Mutating an antibody Fv against Hfq

The starting design was an antibody Fv modelled against the RNA-binding protein Hfq from Bacillota. Its heavy-chain CDRs lay across the target's strands and adjoining loops, while CDR-H2 and CDR-L3 met the end of a helix.

Target: MKQSVNIQDQFLNQLRKDGTGVTVFLLNGFQLRGQIKGFDNFTVLFESEGKQQLVYKHAISTFSPQRNVQIDLEGQQ

Starting design: VH: QVQLQQPGAELVKPGASVKLSCKASGYTFTSGWMHWVKQRPGRGLEWIGRIYPEDGEVKYNEKFKSKATLTVDKPSSTAYMQLSSLTSEDSAVYYCARGDEWDASNLQYWGQGTTVTVSS VL: QAVVTQESALTTSPGETVTLTCRSSTGAVTDNHAVNWVQEKPDHLFTGLIGGTSERFPGVPARFSGSLIGNKAALTITGAQTEDEAIYFCALYYNGAFVFGGGTKLTVL

Here is the predicted structure of the unmutated complex.
Amino acid sequence: MKQSVNIQDQFLNQLRKDGTGVTVFLLNGFQLRGQIKGFDNFTVLFESEGKQQLVYKHAISTFSPQRNVQIDLEGQQ
Amino acid sequence: QVQLQQPGAELVKPGASVKLSCKASGYTFTSGWMHWVKQRPGRGLEWIGRIYPEDGEVKYNEKFKSKATLTVDKPSSTAYMQLSSLTSEDSAVYYCARGDEWDASNLQYWGQGTTVTVSS
Amino acid sequence: QAVVTQESALTTSPGETVTLTCRSSTGAVTDNHAVNWVQEKPDHLFTGLIGGTSERFPGVPARFSGSLIGNKAALTITGAQTEDEAIYFCALYYNGAFVFGGGTKLTVL
């Protein structure tokens, strides 16, 4: 039985595990720079300059990581 | 100005433990990763691990997972590394290092290093 | 675990351009390795020069530049100065961890 791939979960979890800095572009035009410390289906726990922010995923336009994220898409069929 | 202050030397006996300190100043201690690095003559540099001071999250080089424990004290802006069950292989200079950015991949600022000597 | 290899020693002269290289045993070095270049001067004085493969840290002289050449990372010193005599380490950041090269002793005569 083949594993399904969740691109969002792999992307966010890899950024968190590697400590990769991320710029989050919000739909309202604001930007946040910092660390992804956790996430669930609806939110991302984000840390910037010693402060935590719970960011709702529906308010996010893009994640712009400092480096490319290696994602395993081979299980996708 | 970012500064990482480390004690110059520690003389310890085999089998004991030592707790090395790295006092940070000139930046927001809780934002950004602190790294620890080991240097022995002829062995180059080895990355030991990193800690995120705000929440204490750590990542270790597997080689050091049973040897080193990384912690922080946020009120004093001080990172610590405890080395346990010391042997002559642990005699080295140990550095703390970090960037002034929030990304874990920068080794911009370095402490002066603590020379640990393990002798009977 | 990757083995990161650097020239053990290089000699240059003041005013010359010298290039140090950094190779990985596991394949090509890329921007995703976020290569750091670090300078060690006598009595354990370490200073970061380059992060993210090519980004000079603030305050680092412009004569230092980082790049990728073929499958390797490179540190180029354009117009070397006598104070550039030091040991230079590269560090690759991969899977959330650093691996250091063995260091290059640069002599400036």

Binder residues carry H: or L: for the heavy or light chain, and target residues have no prefix. Numbering is sequential along each chain. All structures and outcomes were computed, and none was confirmed by experiment.

In CDR-H3, H:W102 lay against G21, V22, R33, G34 and Q66, and H:D103 formed a salt bridge with R67. In CDR-H2, H:D55 paired with K37, and H:E57 with both R16 and K37. H:W33 and H:Y52 hydrogen-bonded to Q35 and E47, respectively, while L:Y93 and L:G96 held D18.

1. The first candidate combined H:T28V, H:D55S, H:E57D and L:G96I, and it ranked far lower than the starting baseline. It could not be placed reliably on the target. Serine removed one charge facing K37, aspartate shortened the reach toward R16 and K37, and isoleucine added bulk where the glycine backbone had bonded to D18. Any of these could have contributed.

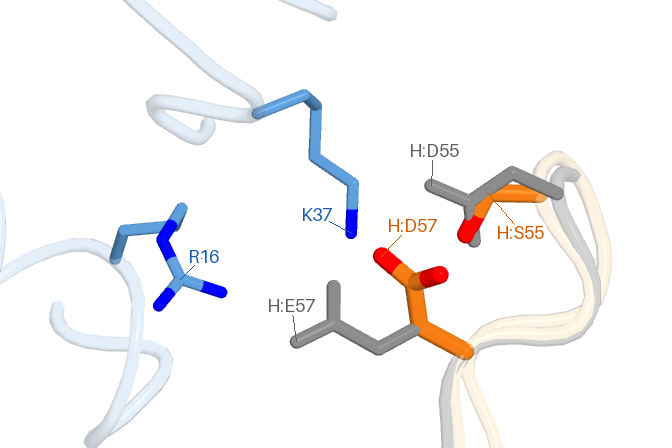
H:E57D and H:D55S laid onto the earlier pose near R16 and K37, with old side chains gray, new ones orange and target residues blue. The close-ups each come from a single predicted structure, whose polar contacts are dashed; the discussion ignores those that don't recur across predictions.

2. With H:D103L alone, predicted binding was reduced. The aspartate had paired with R67, bonded to the G21 backbone and rested against T20, G21 and Q66. Leucine, in a different pose, contacted only G19. A nonpolar side chain apparently could not replace those polar interactions.

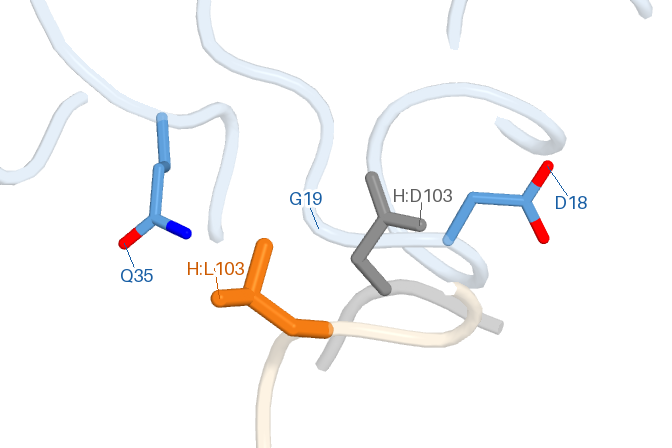
H:D103L near D18, G19 and Q35, with the old binder laid onto the new pose.

3. H:Y52E with H:D55E came out far behind in the prediction, with no dependable pose. The tyrosine had lain against Q35, K37 and E47 and bonded to E47. Glutamate there may have repelled E47, although the lengthened acid facing K37 could also have mattered.

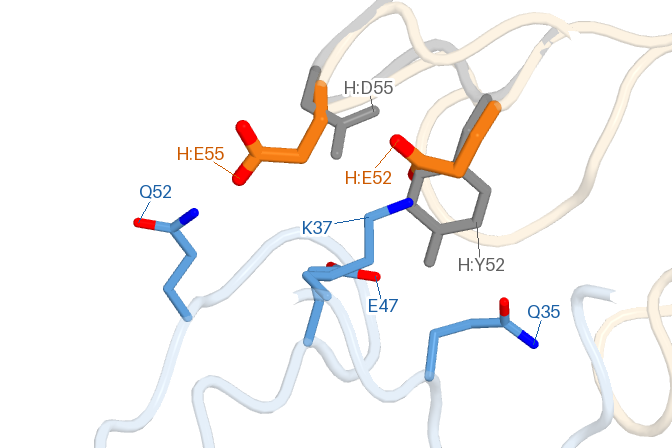
H:Y52E and H:D55E laid onto the earlier pose near Q35, K37 and E47.

4. The set H:D55E, H:E101M, H:W102L and H:S105E was computed to be strongly unfavorable. Its placement was uncertain. Leucine probably could not cover the broad surface under the tryptophan ring, but the K37 salt bridge partner and the serine bonded to R67 changed too, so the cause was not isolated.

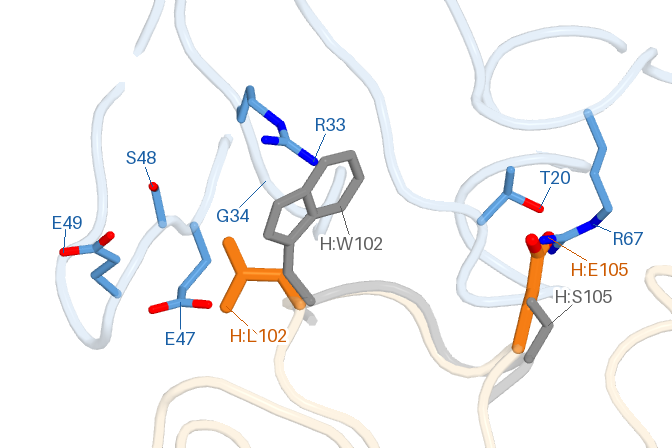
H:W102L and H:S105E laid onto the earlier pose, with target residues including R33, G34 and R67.

5. L:D31T left predicted binding essentially unchanged. Both side chains only grazed R67 from CDR-L1, suggesting that this peripheral charge contributed little. The starting design remained the baseline.

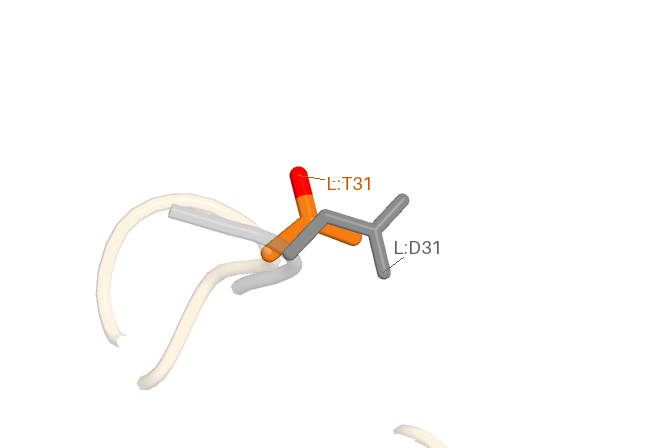
L:D31T, with no target residue close enough to be drawn.

6. A candidate carrying H:T28N, H:E101P, H:S105A and L:A97I ranked higher. In CDR-H1, asparagine bonded to the backbone of E49, a residue threonine had only brushed. Alanine gave up the serine's hydrogen bond to R67, while H:W102 gained a backbone bond to G21. Positions H:101 and L:97 made no lasting target contact before or after, though proline may have stiffened CDR-H3. No single mutation could be credited, and all four entered the baseline.

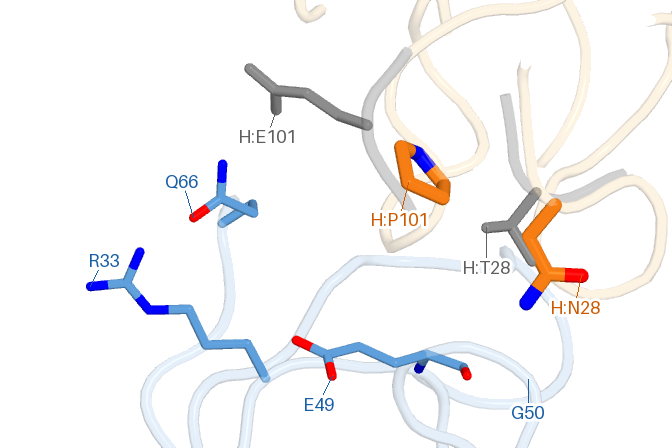
H:T28N and H:E101P with R33, E49, G50 and Q66.

7. Predicted binding fell sharply with H:S31K, H:D55N, L:Y93L and L:N95S. The pose shifted, and the new lysine paired with E47. However, H:N55 lacked the salt bridge to K37, L:L93 lacked the bond to the D18 backbone, and H:Y52 let go of Q35 and E47. New contacts, including a bridge from H:R50 to D18, apparently did not compensate.

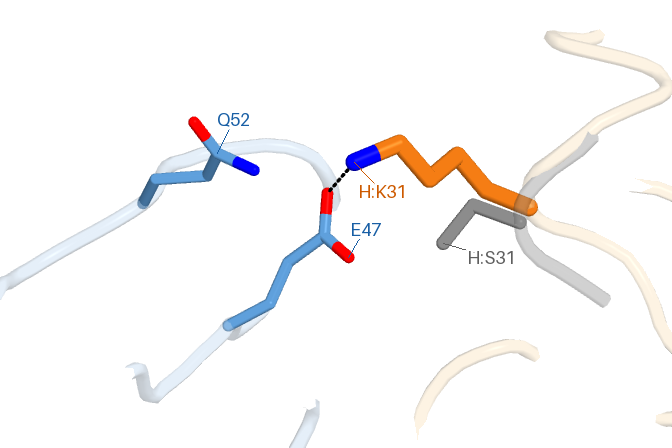
H:S31K near E47 and Q52, with the old binder laid onto the new pose.

8. Together, H:S31R, H:W33Y, H:Y52F and H:E57R ranked far below the baseline. No trustworthy pose emerged. Arginine at H:57 would have faced the like charges of R16 and K37, and phenylalanine lacked the hydroxyl for bonding to E47. Replacing H:S31 and H:W33 also put their bonds to E47 and Q35 at risk.

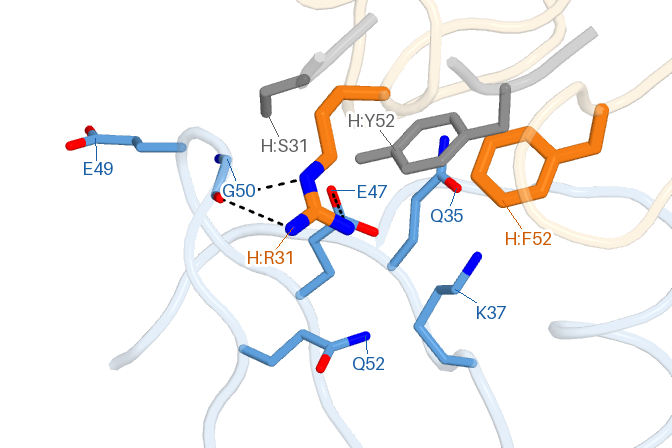
H:S31R and H:Y52F with target residues including Q35, K37, E47 and E49.

9. The CDR-H2 pair H:R50N and H:E57H was computed to be highly unfavorable and left the pose unresolved. The arginine had bonded to the K17 backbone, and the glutamate had bridged R16 and K37. A shorter amide and a mostly neutral ring probably loosened this hold on the end of the helix.

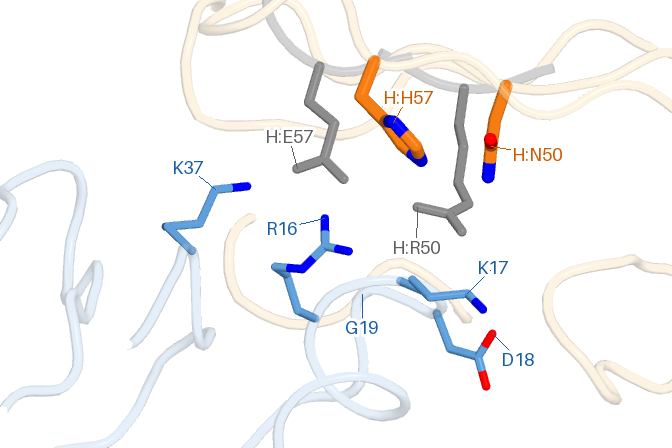
H:E57H and H:R50N with target residues including R16, K17 and K37.

10. H:N28Y, H:D103W, H:A105Y and L:Y93N put the candidate far behind in the prediction, without a credible pose. The mutations replaced side chains bonded to the backbones of E49, G21 and D18 and removed the acid paired with R67. Two more large rings may also have crowded CDR-H3.

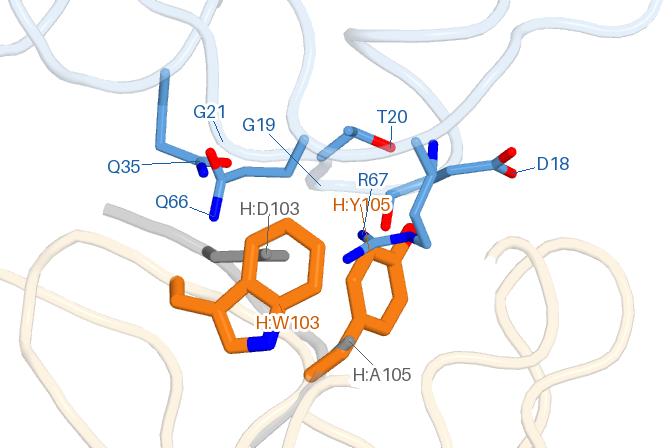
H:D103W and H:A105Y laid onto the earlier pose, with target residues including G21, Q66 and R67.

11. For H:S31G, H:Y52R, H:E54N and H:A104L, predicted binding was greatly reduced. The new contacts could not be established. The alanine had sat against G19, backbone bonded to backbone, where leucine may not have fitted. The serine and tyrosine that bonded to E47 were both replaced as well.

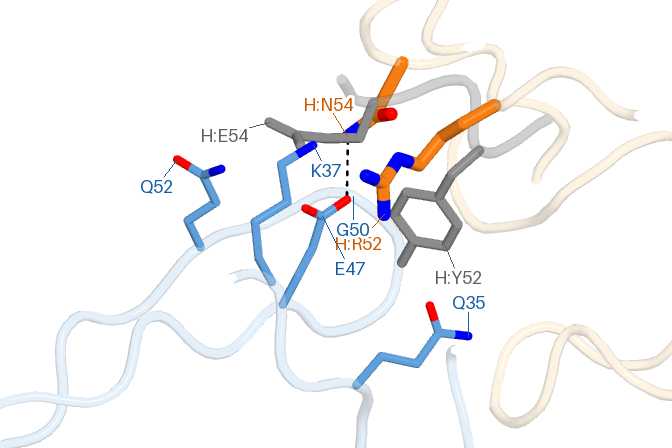
H:Y52R and H:E54N with target residues including K37, E47 and Q52.

12. The combination of H:D103E, H:A104G, L:N32P and L:G96L ranked much lower. Glutamate kept the R67 salt bridge, but the pose shifted and the CDR-H3 backbone bonded to D18 instead of G19. The mutated light-chain positions lost their bonds to N68 and D18, and H:W33 lost its bond to Q35. Keeping the charge was not enough to hold the pose in this combination.

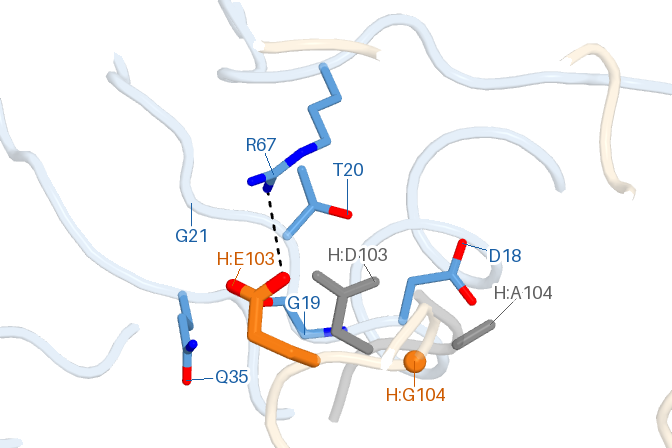
H:D103E and H:A104G near D18, G19 and R67, with the old binder laid onto the new pose.

13. On its own, H:Y52H improved predicted binding and joined the baseline. Histidine kept the hydrogen bond and close contact with E47 but no longer leaned on Q35 or K37. Nearby, H:T30 gained a bond to the G50 backbone and H:E54 one to Q52, while H:W102 lost its backbone bond to G21. The smaller ring may have let neighboring residues settle closer while still satisfying E47.

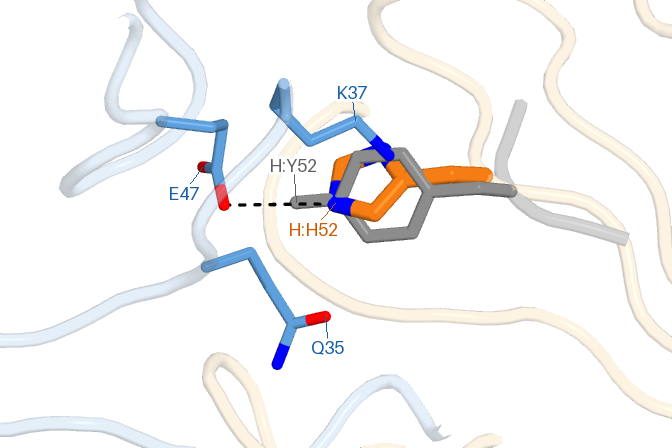
H:Y52H with Q35, K37 and E47.

14. H:E54S with H:N106Y came out ahead in the prediction, and both were carried forward. The glutamate had lain against E47 and bonded to Q52, whereas serine only skimmed K37, E47 and G50. Tyrosine just reached Q66, where asparagine had made no consistent contact. H:R50 gained a bond to the D18 backbone, and H:T30 lost its contacts with G50. Removing an acid beside E47 may have eased repulsion, but the two effects were not separated.

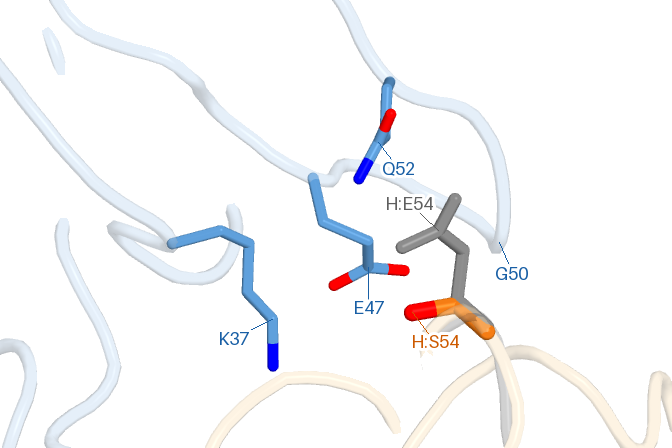
H:E54S with K37, E47, G50 and Q52.

15. A candidate with H:N28S, H:R50S, H:S54Y and H:D55G was computed to be very unfavorable. Tyrosine gained a bond to Q52, but the K37 salt bridge from H:55 disappeared, as did the bonds from H:28 to E49 and from H:50 to K17 and D18. H:W33 also came away from G19 and Q35. The gain at the edge seemingly could not offset these losses.

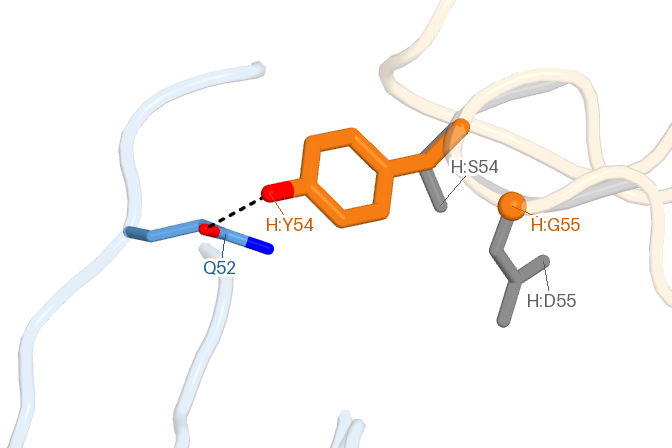
H:S54Y and H:D55G near Q52, with the old binder laid onto the new pose.

16. The single mutation H:D103N greatly reduced predicted binding. Aspartate had paired with R67 and nestled against T20, G21 and Q66, while asparagine kept no stable contact. The pose shifted, and CDR-H1 lost its hold on E49. Because the two side chains are similar in size, the missing charge was the likely cause.

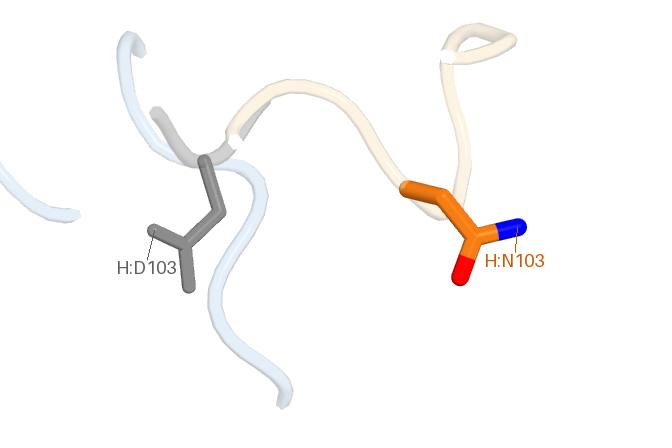
H:D103N with the old binder laid onto the new pose and no target residue close enough to be drawn.

Candidate 14 was the best design overall. It carried H:T28N, H:Y52H, H:E54S, H:E101P, H:S105A, H:N106Y and L:A97I, ranked far above the start, and had a confidently predicted interface.

Final design: VH: QVQLQQPGAELVKPGASVKLSCKASGYNFTSGWMHWVKQRPGRGLEWIGRIHPSDGEVKYNEKFKSKATLTVDKPSSTAYMQLSSLTSEDSAVYYCARGDPWDAAYLQYWGQGTTVTVSS VL: QAVVTQESALTTSPGETVTLTCRSSTGAVTDNHAVNWVQEKPDHLFTGLIGGTSERFPGVPARFSGSLIGNKAALTITGAQTEDEAIYFCALYYNGIFVFGGGTKLTVL

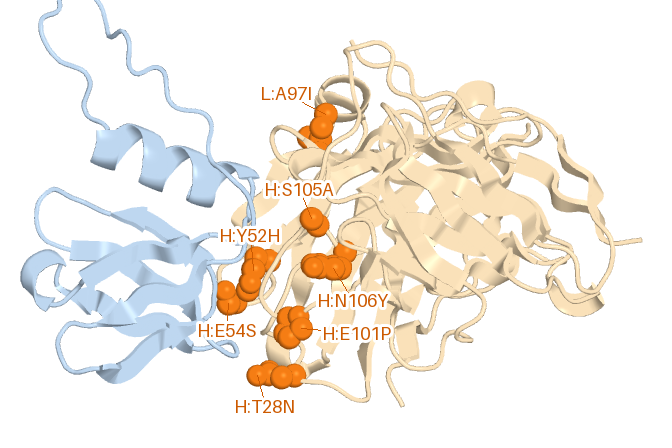
The final complex, with the target pale blue, the binder pale orange and side chains that differ from the start as orange spheres.

Against this face of Hfq, the predictions favored acids opposite the basic residues. The clearest case was aspartate at H:103 facing R67, where leucine and asparagine each ranked lower alone. H:D55 and H:E57 appeared to play the same role at the K37 and R16 patch, though they changed only in combinations. Beside E47, a compact hydrogen-bonding histidine was favored at H:52. With less certainty, so were a small neutral residue at H:54 and asparagine at H:28, next to the E49 backbone.

The favored designs also kept the broad rings of H:W33 and H:W102 over G19, G21 and the R33 to Q35 stretch. They kept the small H:A104 and L:G96 where the binder backbone bonded to the target, and the hydrogen-bond donors H:R50 and L:Y93 at the end of the helix. The predictions argued most directly against neutralizing H:103. Combined mutations also cautioned against removing or reversing the charges at H:55 and H:57, shrinking the tryptophans, or adding bulk at the close backbone contacts.